# Mutating a minibinder against a RelE/ParE family toxin

The target is a type II toxin-antitoxin system RelE/ParE family toxin from Haloferuviridae.

Target sequence: MVTSYEIALHKTAERELNDLEDTKADRLRDALRDVSRHEQPTQHDKVKQLEGQRGRFRVRVGDVRAICQLDKPRVLVLKVGNRKNVYDGIDNVGDRLQA

Starting binder: QEYHYMSNAKSVEEAEEAARLYLEELRKAKAAGDKEGIKMYERRLSGVFYIAEFEKLSPEERAFFEEKKREFEALKAQ

In silico complex, binder last:
């Protein structure tokens, strides 16, 4: 099966995801799968596009958020957290796009 | 900045099908010298084996993915 988008987890986001309570982590992984299978990920109902950066969006599942960058054919997951802390330092999250 | 890939397969059965398909496609891409295809299917296979680590697998399912991962590593070494 060929998918529309590949999910790429930045190492920091992966650690944050794995630090979540298991059920919350599983729900976020499932949501990321659903978003990546959508023909237009940023139009998915769990997605809100973020202002100021083209292709930057967040995926929300309950209290959990993932900050993502659409980089066709990939969805880059840059940060994971809850609604209270996921936006901390968000102005610098783009640094995670550099090799 | 290092990224790890995660498969979007929604079941163990779907992940098994993905492993078979992507190994076949990787073999074809290597035979054709298709550098972009090689990169794409290596990423996709890495994602399949990554998500298998989070699933509760039967011994048979685990053996399947271990064998497919061995095949993948052999192809990468070529």
């Amino acid at each position: 099966m060929v998918t529309s988008y590949e999910i790429a987890l930045h190492k920091t986001a992966e650690r944050e995801l794995n630090d979540l309570e298991d059920t919350k982590a599983d729900r976020l992984r499932d949501a990321l799968r659903d978003v990546s299978r959508h023909e237009q990920p940023t139009q998915h109902d769990k997605v809100k596009q973020l202002e100021g950066q083209r292709g930057r969006f967040r995926v929300r599942v309950g209290d959990v958020r993932a900050i993502c960058q659409l980089d066709k054919p990939r969805v880059l997951v840059l940060k994971v957290g809850n609604r209270k802390n996921v936006y901390d330092g968000i102005d610098n999250v783009g640094d995670r796009l550099q090799a | 900045q290092e990224y790890h890939y995660m498969s979007n397969a929604k079941s163990v059965e779907e992940a098994e099908e993905a492993a078979r398909l992507y190994l076949e496609e990787l073999r074809k891409a290597k035979a054709a010298g298709d550098k972009e295809g090689i990169k794409m299917y290596e990423r996709r296979l890495s994602g399949v084996f990554y998500i298998a680590e989070f699933e509760k697998l039967s011994p048979e399912e685990r053996a399947f993915f271990e064998e497919k991962k061995r095949e993948f590593e052999a192809l990468k070494a070529q």

All structures and mutation effects here are inferred from computer predictions, not measured.

## E14W and Y22N

How do E14W and Y22N alter the binding of the starting design, our first incumbent? The predicted interaction is greatly diminished, and the incumbent stays.

Binder E14 forms a salt bridge with target R37, and binder Y22 rests against target M1. The mutations remove a charge and shrink a packing surface, and the design cannot be placed reliably. Either loss could be responsible.

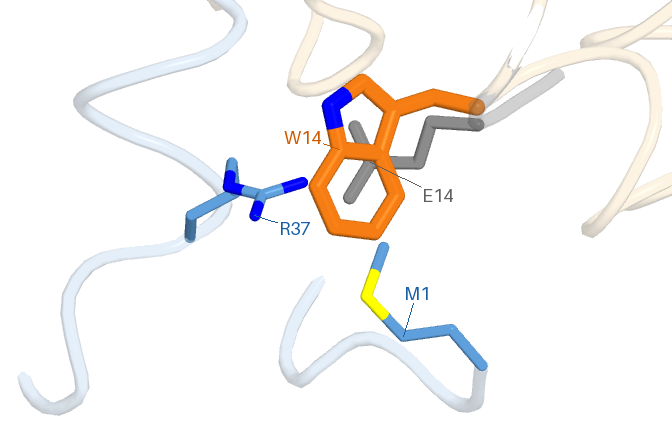
E14W overlaid on the incumbent's pose, with the old side chain gray, the new one orange, and target M1 and R37 blue. Each close-up shows one of several predicted models, with close polar atoms joined by dashes; the discussion ignores those that don't recur across predictions.

## Y3F and K10E

What would you expect from Y3F with K10E? Expect far weaker binding, so neither is kept.

Binder Y3 lies against target A8, L9, H10, L76 and L78 and hydrogen-bonds to the R96 backbone; phenylalanine lacks its hydroxyl. Binder K10 pairs with target D34, which glutamate might repel. No dependable structure emerges to test either explanation.

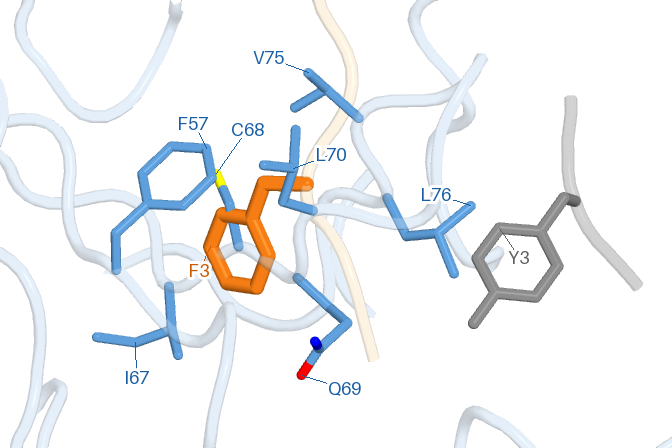
Y3F on the incumbent's pose, with target residues including F57, V75 and L76.

## E2F

Does E2F outperform the incumbent? No, they are predicted to bind alike, and the incumbent stays.

Binder F2 loses the salt bridge and packing with target K11 but keeps the backbone hydrogen bond, suggesting that this side chain contributes little.

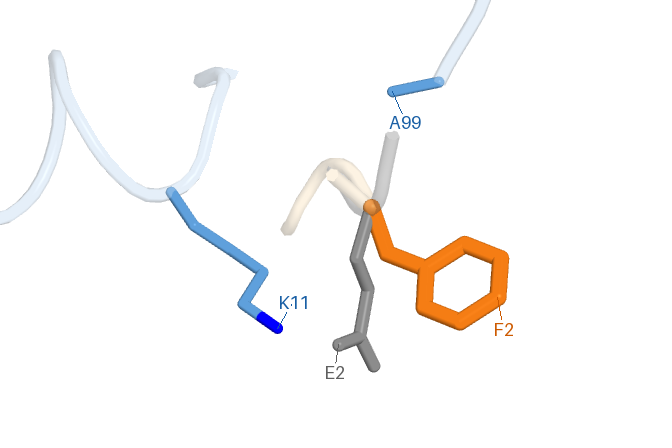
E2F with target K11 and A99.

## N8W and A9Q

Is the design with N8W and A9Q a poorer binder than the incumbent? Yes, it is predicted to be poorer and is dropped.

Binder W8 still bonds to target S36 and reaches S4 and Y5, but the loop's backbone bonds to target R33 and R37 disappear. So does binder E14's salt bridge. The larger side chains may unsettle this region.

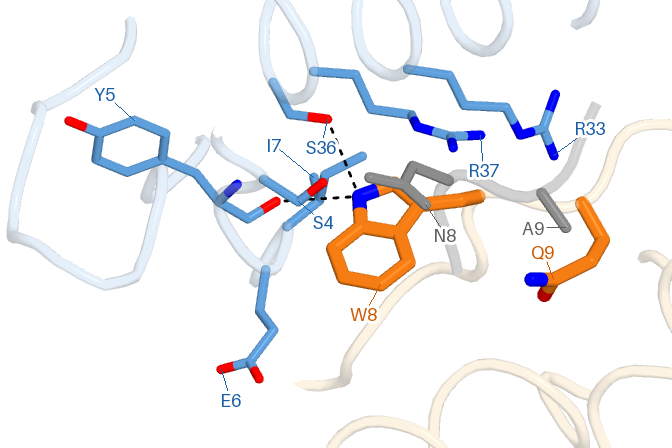
N8W and A9Q with target residues including Y5, R33, S36 and R37.

## E14V and F54W

Is E14V with F54W an improvement or a regression? It is a large predicted regression, and the incumbent stays.

Valine cannot form a salt bridge with target R37, and tryptophan enlarges the ring that meets target R29. The modelled complex is too uncertain to show which matters.

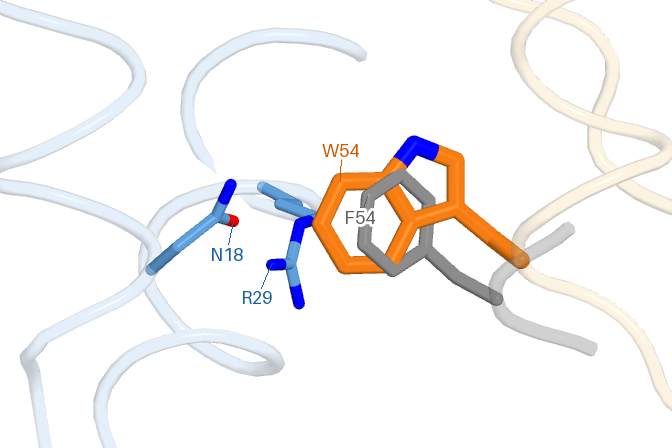
F54W with target N18 and R29.

## M40F and R44H

How do M40F and R44H alter the interaction? It is diminished in the prediction, so neither is kept.

Binder F40 adds packing against target E6 and P73, while binder H44 touches E6 without arginine's salt bridge. Binder R43 also ends up near the like charge of target R74. The electrostatic costs plausibly outweigh the packing.

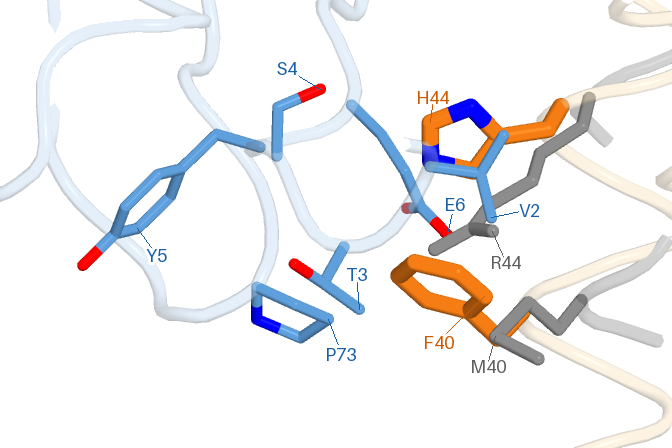
R44H and M40F with target residues including E6 and P73.

## S7W and N8E

What would you expect from S7W with N8E? Expect much weaker binding; the incumbent stays.

Binder S7 only grazes the target, but N8 nestles against target T3, R33 and R37 and bonds to S36. Added bulk or charge may disrupt this loop, though there is no trustworthy structure to confirm it.

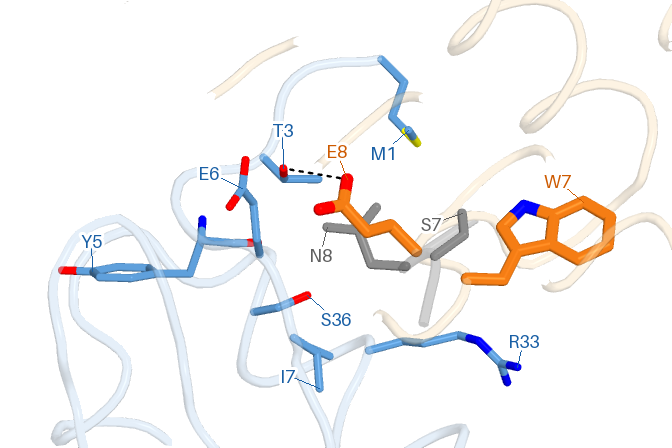
N8E and S7W with target residues including T3, I7, R33 and S36.

## E2Q

Does E2Q outperform the incumbent? No, their computed binding is alike, and E2 remains.

As with phenylalanine, the salt bridge to target K11 goes and the backbone bond survives. The backbone again seems to be what counts.

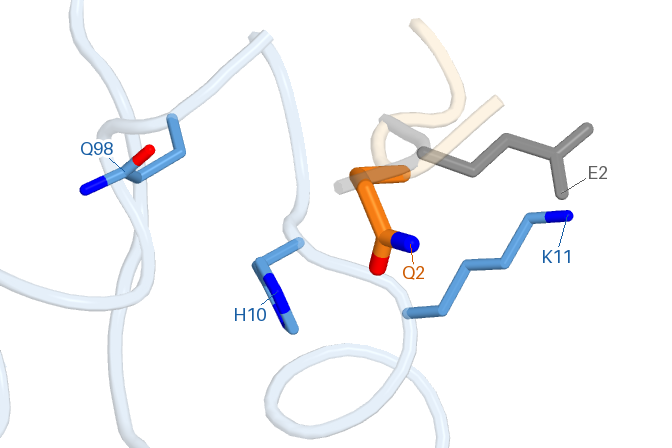
E2Q with target H10, K11 and Q98.

## E14G and R43I

Do E14G and R43I make a poorer binder? Yes, a far poorer one by prediction, and both are dropped.

Each removes a salt bridge partner, E14G for target R37 and R43I for target E6. Glycine may also loosen the binder's first helix. No convincing binding mode remains.

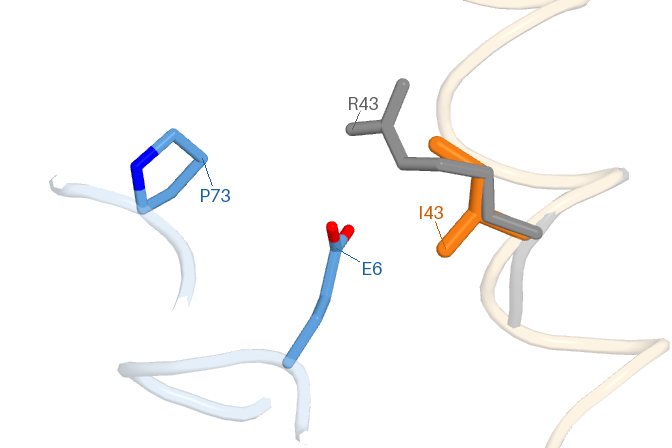
R43I on the incumbent's pose, with target E6 and P73.

## E14I and R44A

Is E14I with R44A an improvement or a regression? The prediction is a severe regression, so the incumbent stays.

Nonpolar side chains replace charged partners of target R37 and E6, and the binder's placement becomes uncertain. The two effects cannot be separated here.

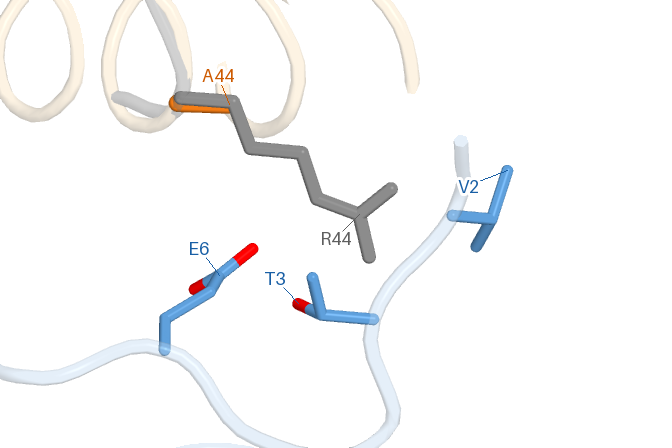
R44A on the incumbent's pose, with target V2, T3 and E6.

## H4M and N8E

How do H4M and N8E alter the interaction? The modelled interaction is diminished, and neither is kept.

Binder M4 retains the backbone bond to target L9 and packing with target E14, but loses the hydrogen bond to E14. Binder E8 holds target R37 yet gives up T3, R33 and S36. Nearby arginines apparently do not guarantee that an acid fits, though either mutation could explain the decline.

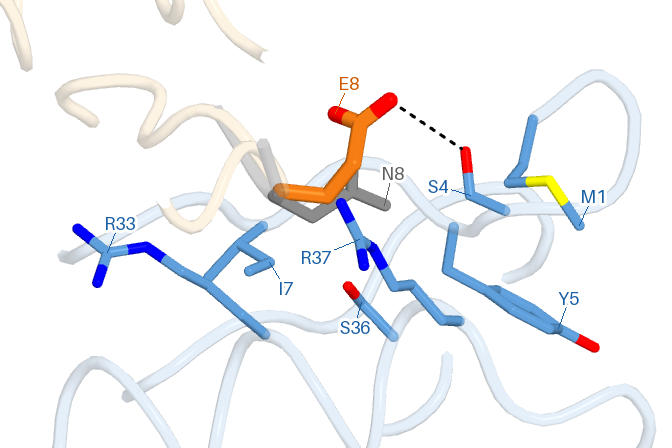
N8E with target residues including R33, S36 and R37.

## E14N

What would you expect from E14N alone? Expect far weaker binding; binder E14 stays.

Asparagine is polar but shorter and neutral, so it cannot form the salt bridge with target R37, and the design no longer docks reliably. This single mutation suggests that losing the glutamate could suffice to explain the earlier failures involving position 14.

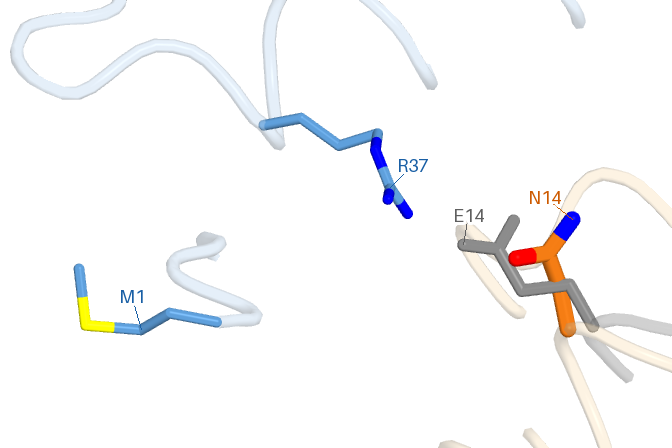
E14N with target M1 and R37.

## A9L and I51V

Does A9L with I51V outperform the incumbent? No, they are predicted to perform alike, and neither is adopted.

Binder L9 loses alanine's backbone bond to target R33 and makes only glancing contacts, while binder V51 just brushes R33. That bond appears dispensable here.

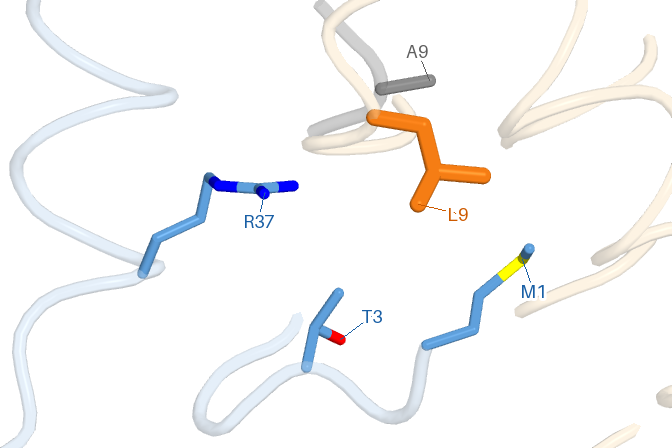
A9L with target M1, T3 and R37.

## M6Y

Is the M6Y design a poorer binder? No, it is computed to be equivalent, and M6 remains.

Tyrosine keeps the backbone bond to target I7 and the packing against I7, L9 and R29. The site seems to accept a ring as readily as a flexible nonpolar chain.

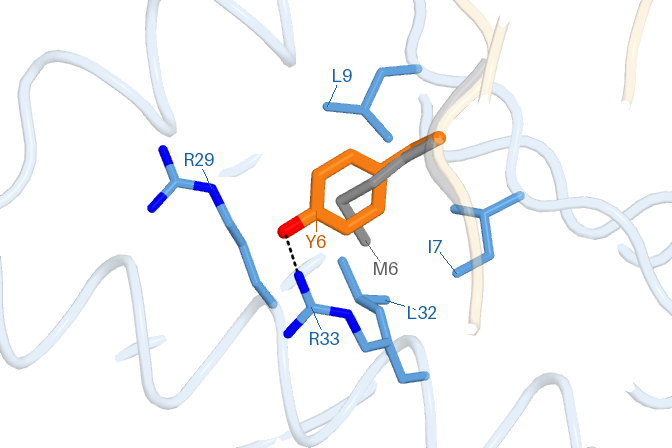
M6Y with target residues including I7, L9 and R29.

## K10Q and E53K

Is K10Q with E53K an improvement or a regression? It is a predicted improvement and becomes the incumbent.

Binder Q10 trades a salt bridge with target D34 for hydrogen bonds to both D34 and R37. A neutral amide may suit this mixed-charge patch better than lysine. Binder position 53 has no lasting target contact before or after, but its charge reversal could still contribute.

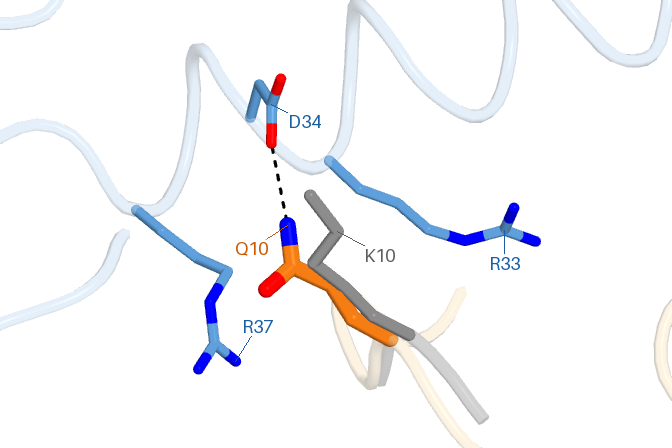
K10Q with target R33, D34 and R37.

## S7A

How does S7A alter the interaction? It leaves predicted binding about the same, and S7 stays.

In the new incumbent, binder S7's backbone bonds to target R33. Alanine loses that bond and only skims target I7 and R33, so the bond probably adds little.

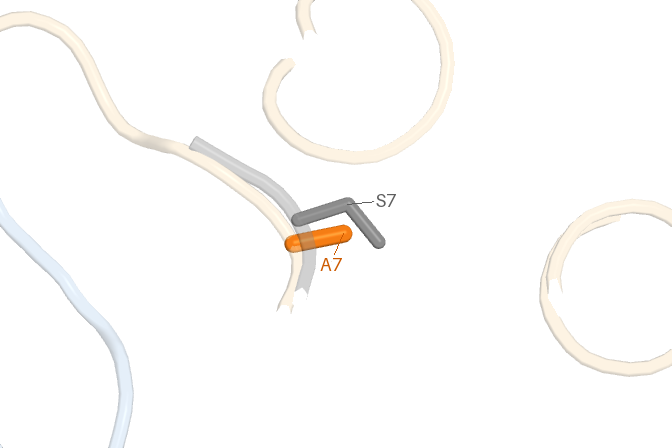
Close-up of binder mutation S7A.

## H4I and E24A

What would you expect from H4I with E24A? Expect stronger binding, probably; both join the incumbent.

Binder I4 keeps the backbone bond to target L9 and packing with target E14, but loses histidine's hydrogen bond. Binder position 24 stays clear of the target, and some contacts elsewhere lapse, so the contacts do not explain the gain. Isoleucine favors strands more than histidine or methionine does and may steady this one, but its effect is not isolated.

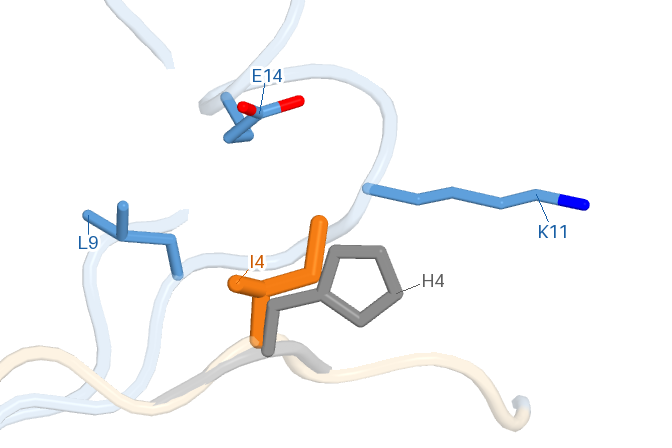
H4I with target L9, K11 and E14.

## I51A

Does I51A outperform the incumbent? Yes, it is predicted to bind better and takes its place.

Both side chains make only faint contact with target R33. Elsewhere, binder S7 regains its backbone bond to R33, and binder N8 gains packing with target V2. Trimming this helix residue may let the loop settle. The smaller trim to valine, tested only alongside A9L, may be too modest.

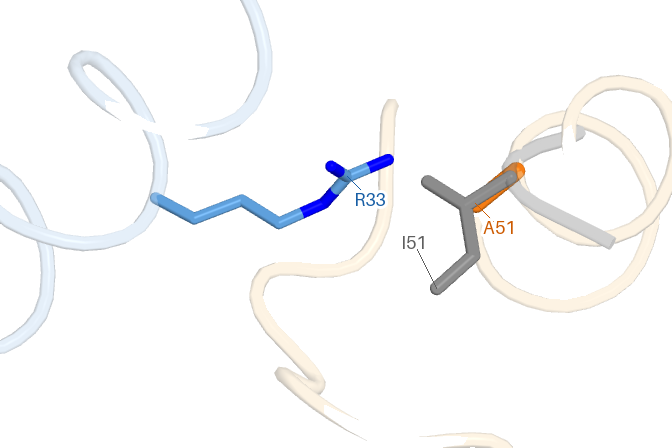
I51A with target R33.

## What the target wants

The best design carries H4I, K10Q, E24A, I51A and E53K. Its interface is confidently modelled, and its predicted binding is far better than the starting design's.

Best binder: QEYIYMSNAQSVEEAEEAARLYLAELRKAKAAGDKEGIKMYERRLSGVFYAAKFEKLSPEERAFFEEKKREFEALKAQ

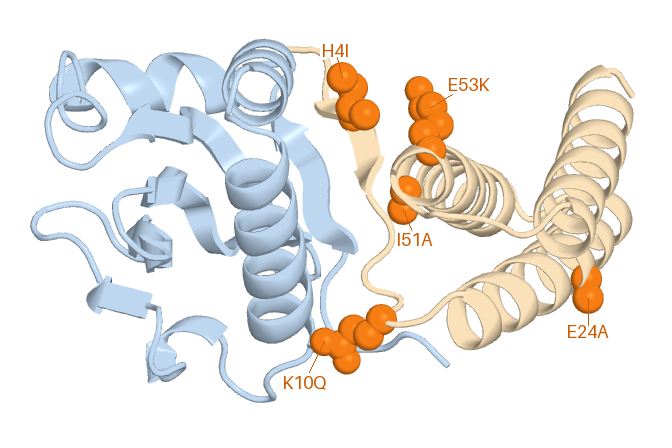
The final complex, with the target pale blue, the binder pale orange and mutated side chains as orange spheres.

The predictions favor a binder strand whose backbone pairs with target K11, L9 and I7 through positions 2, 4 and 6. Position 2 tolerates varied side chains, position 4 suits isoleucine, and position 6 accepts methionine or tyrosine. Aromatic binder residues Y3, Y5, Y50 and F54 supply packing, though none is tested alone.

They also favor complementary charges: above all binder E14 against target R37, and probably binder R43 and R44 against target E6. Around target R33 to R37, the preferred design has neutral amides at binder positions 8 and 10 and a small side chain at 51.

The predictions argue most clearly against replacing binder E14. On the weaker evidence of paired mutations, they also discourage removing either of those arginines, putting tryptophan at binder position 7 or 8, or placing glutamate at 8 or 10.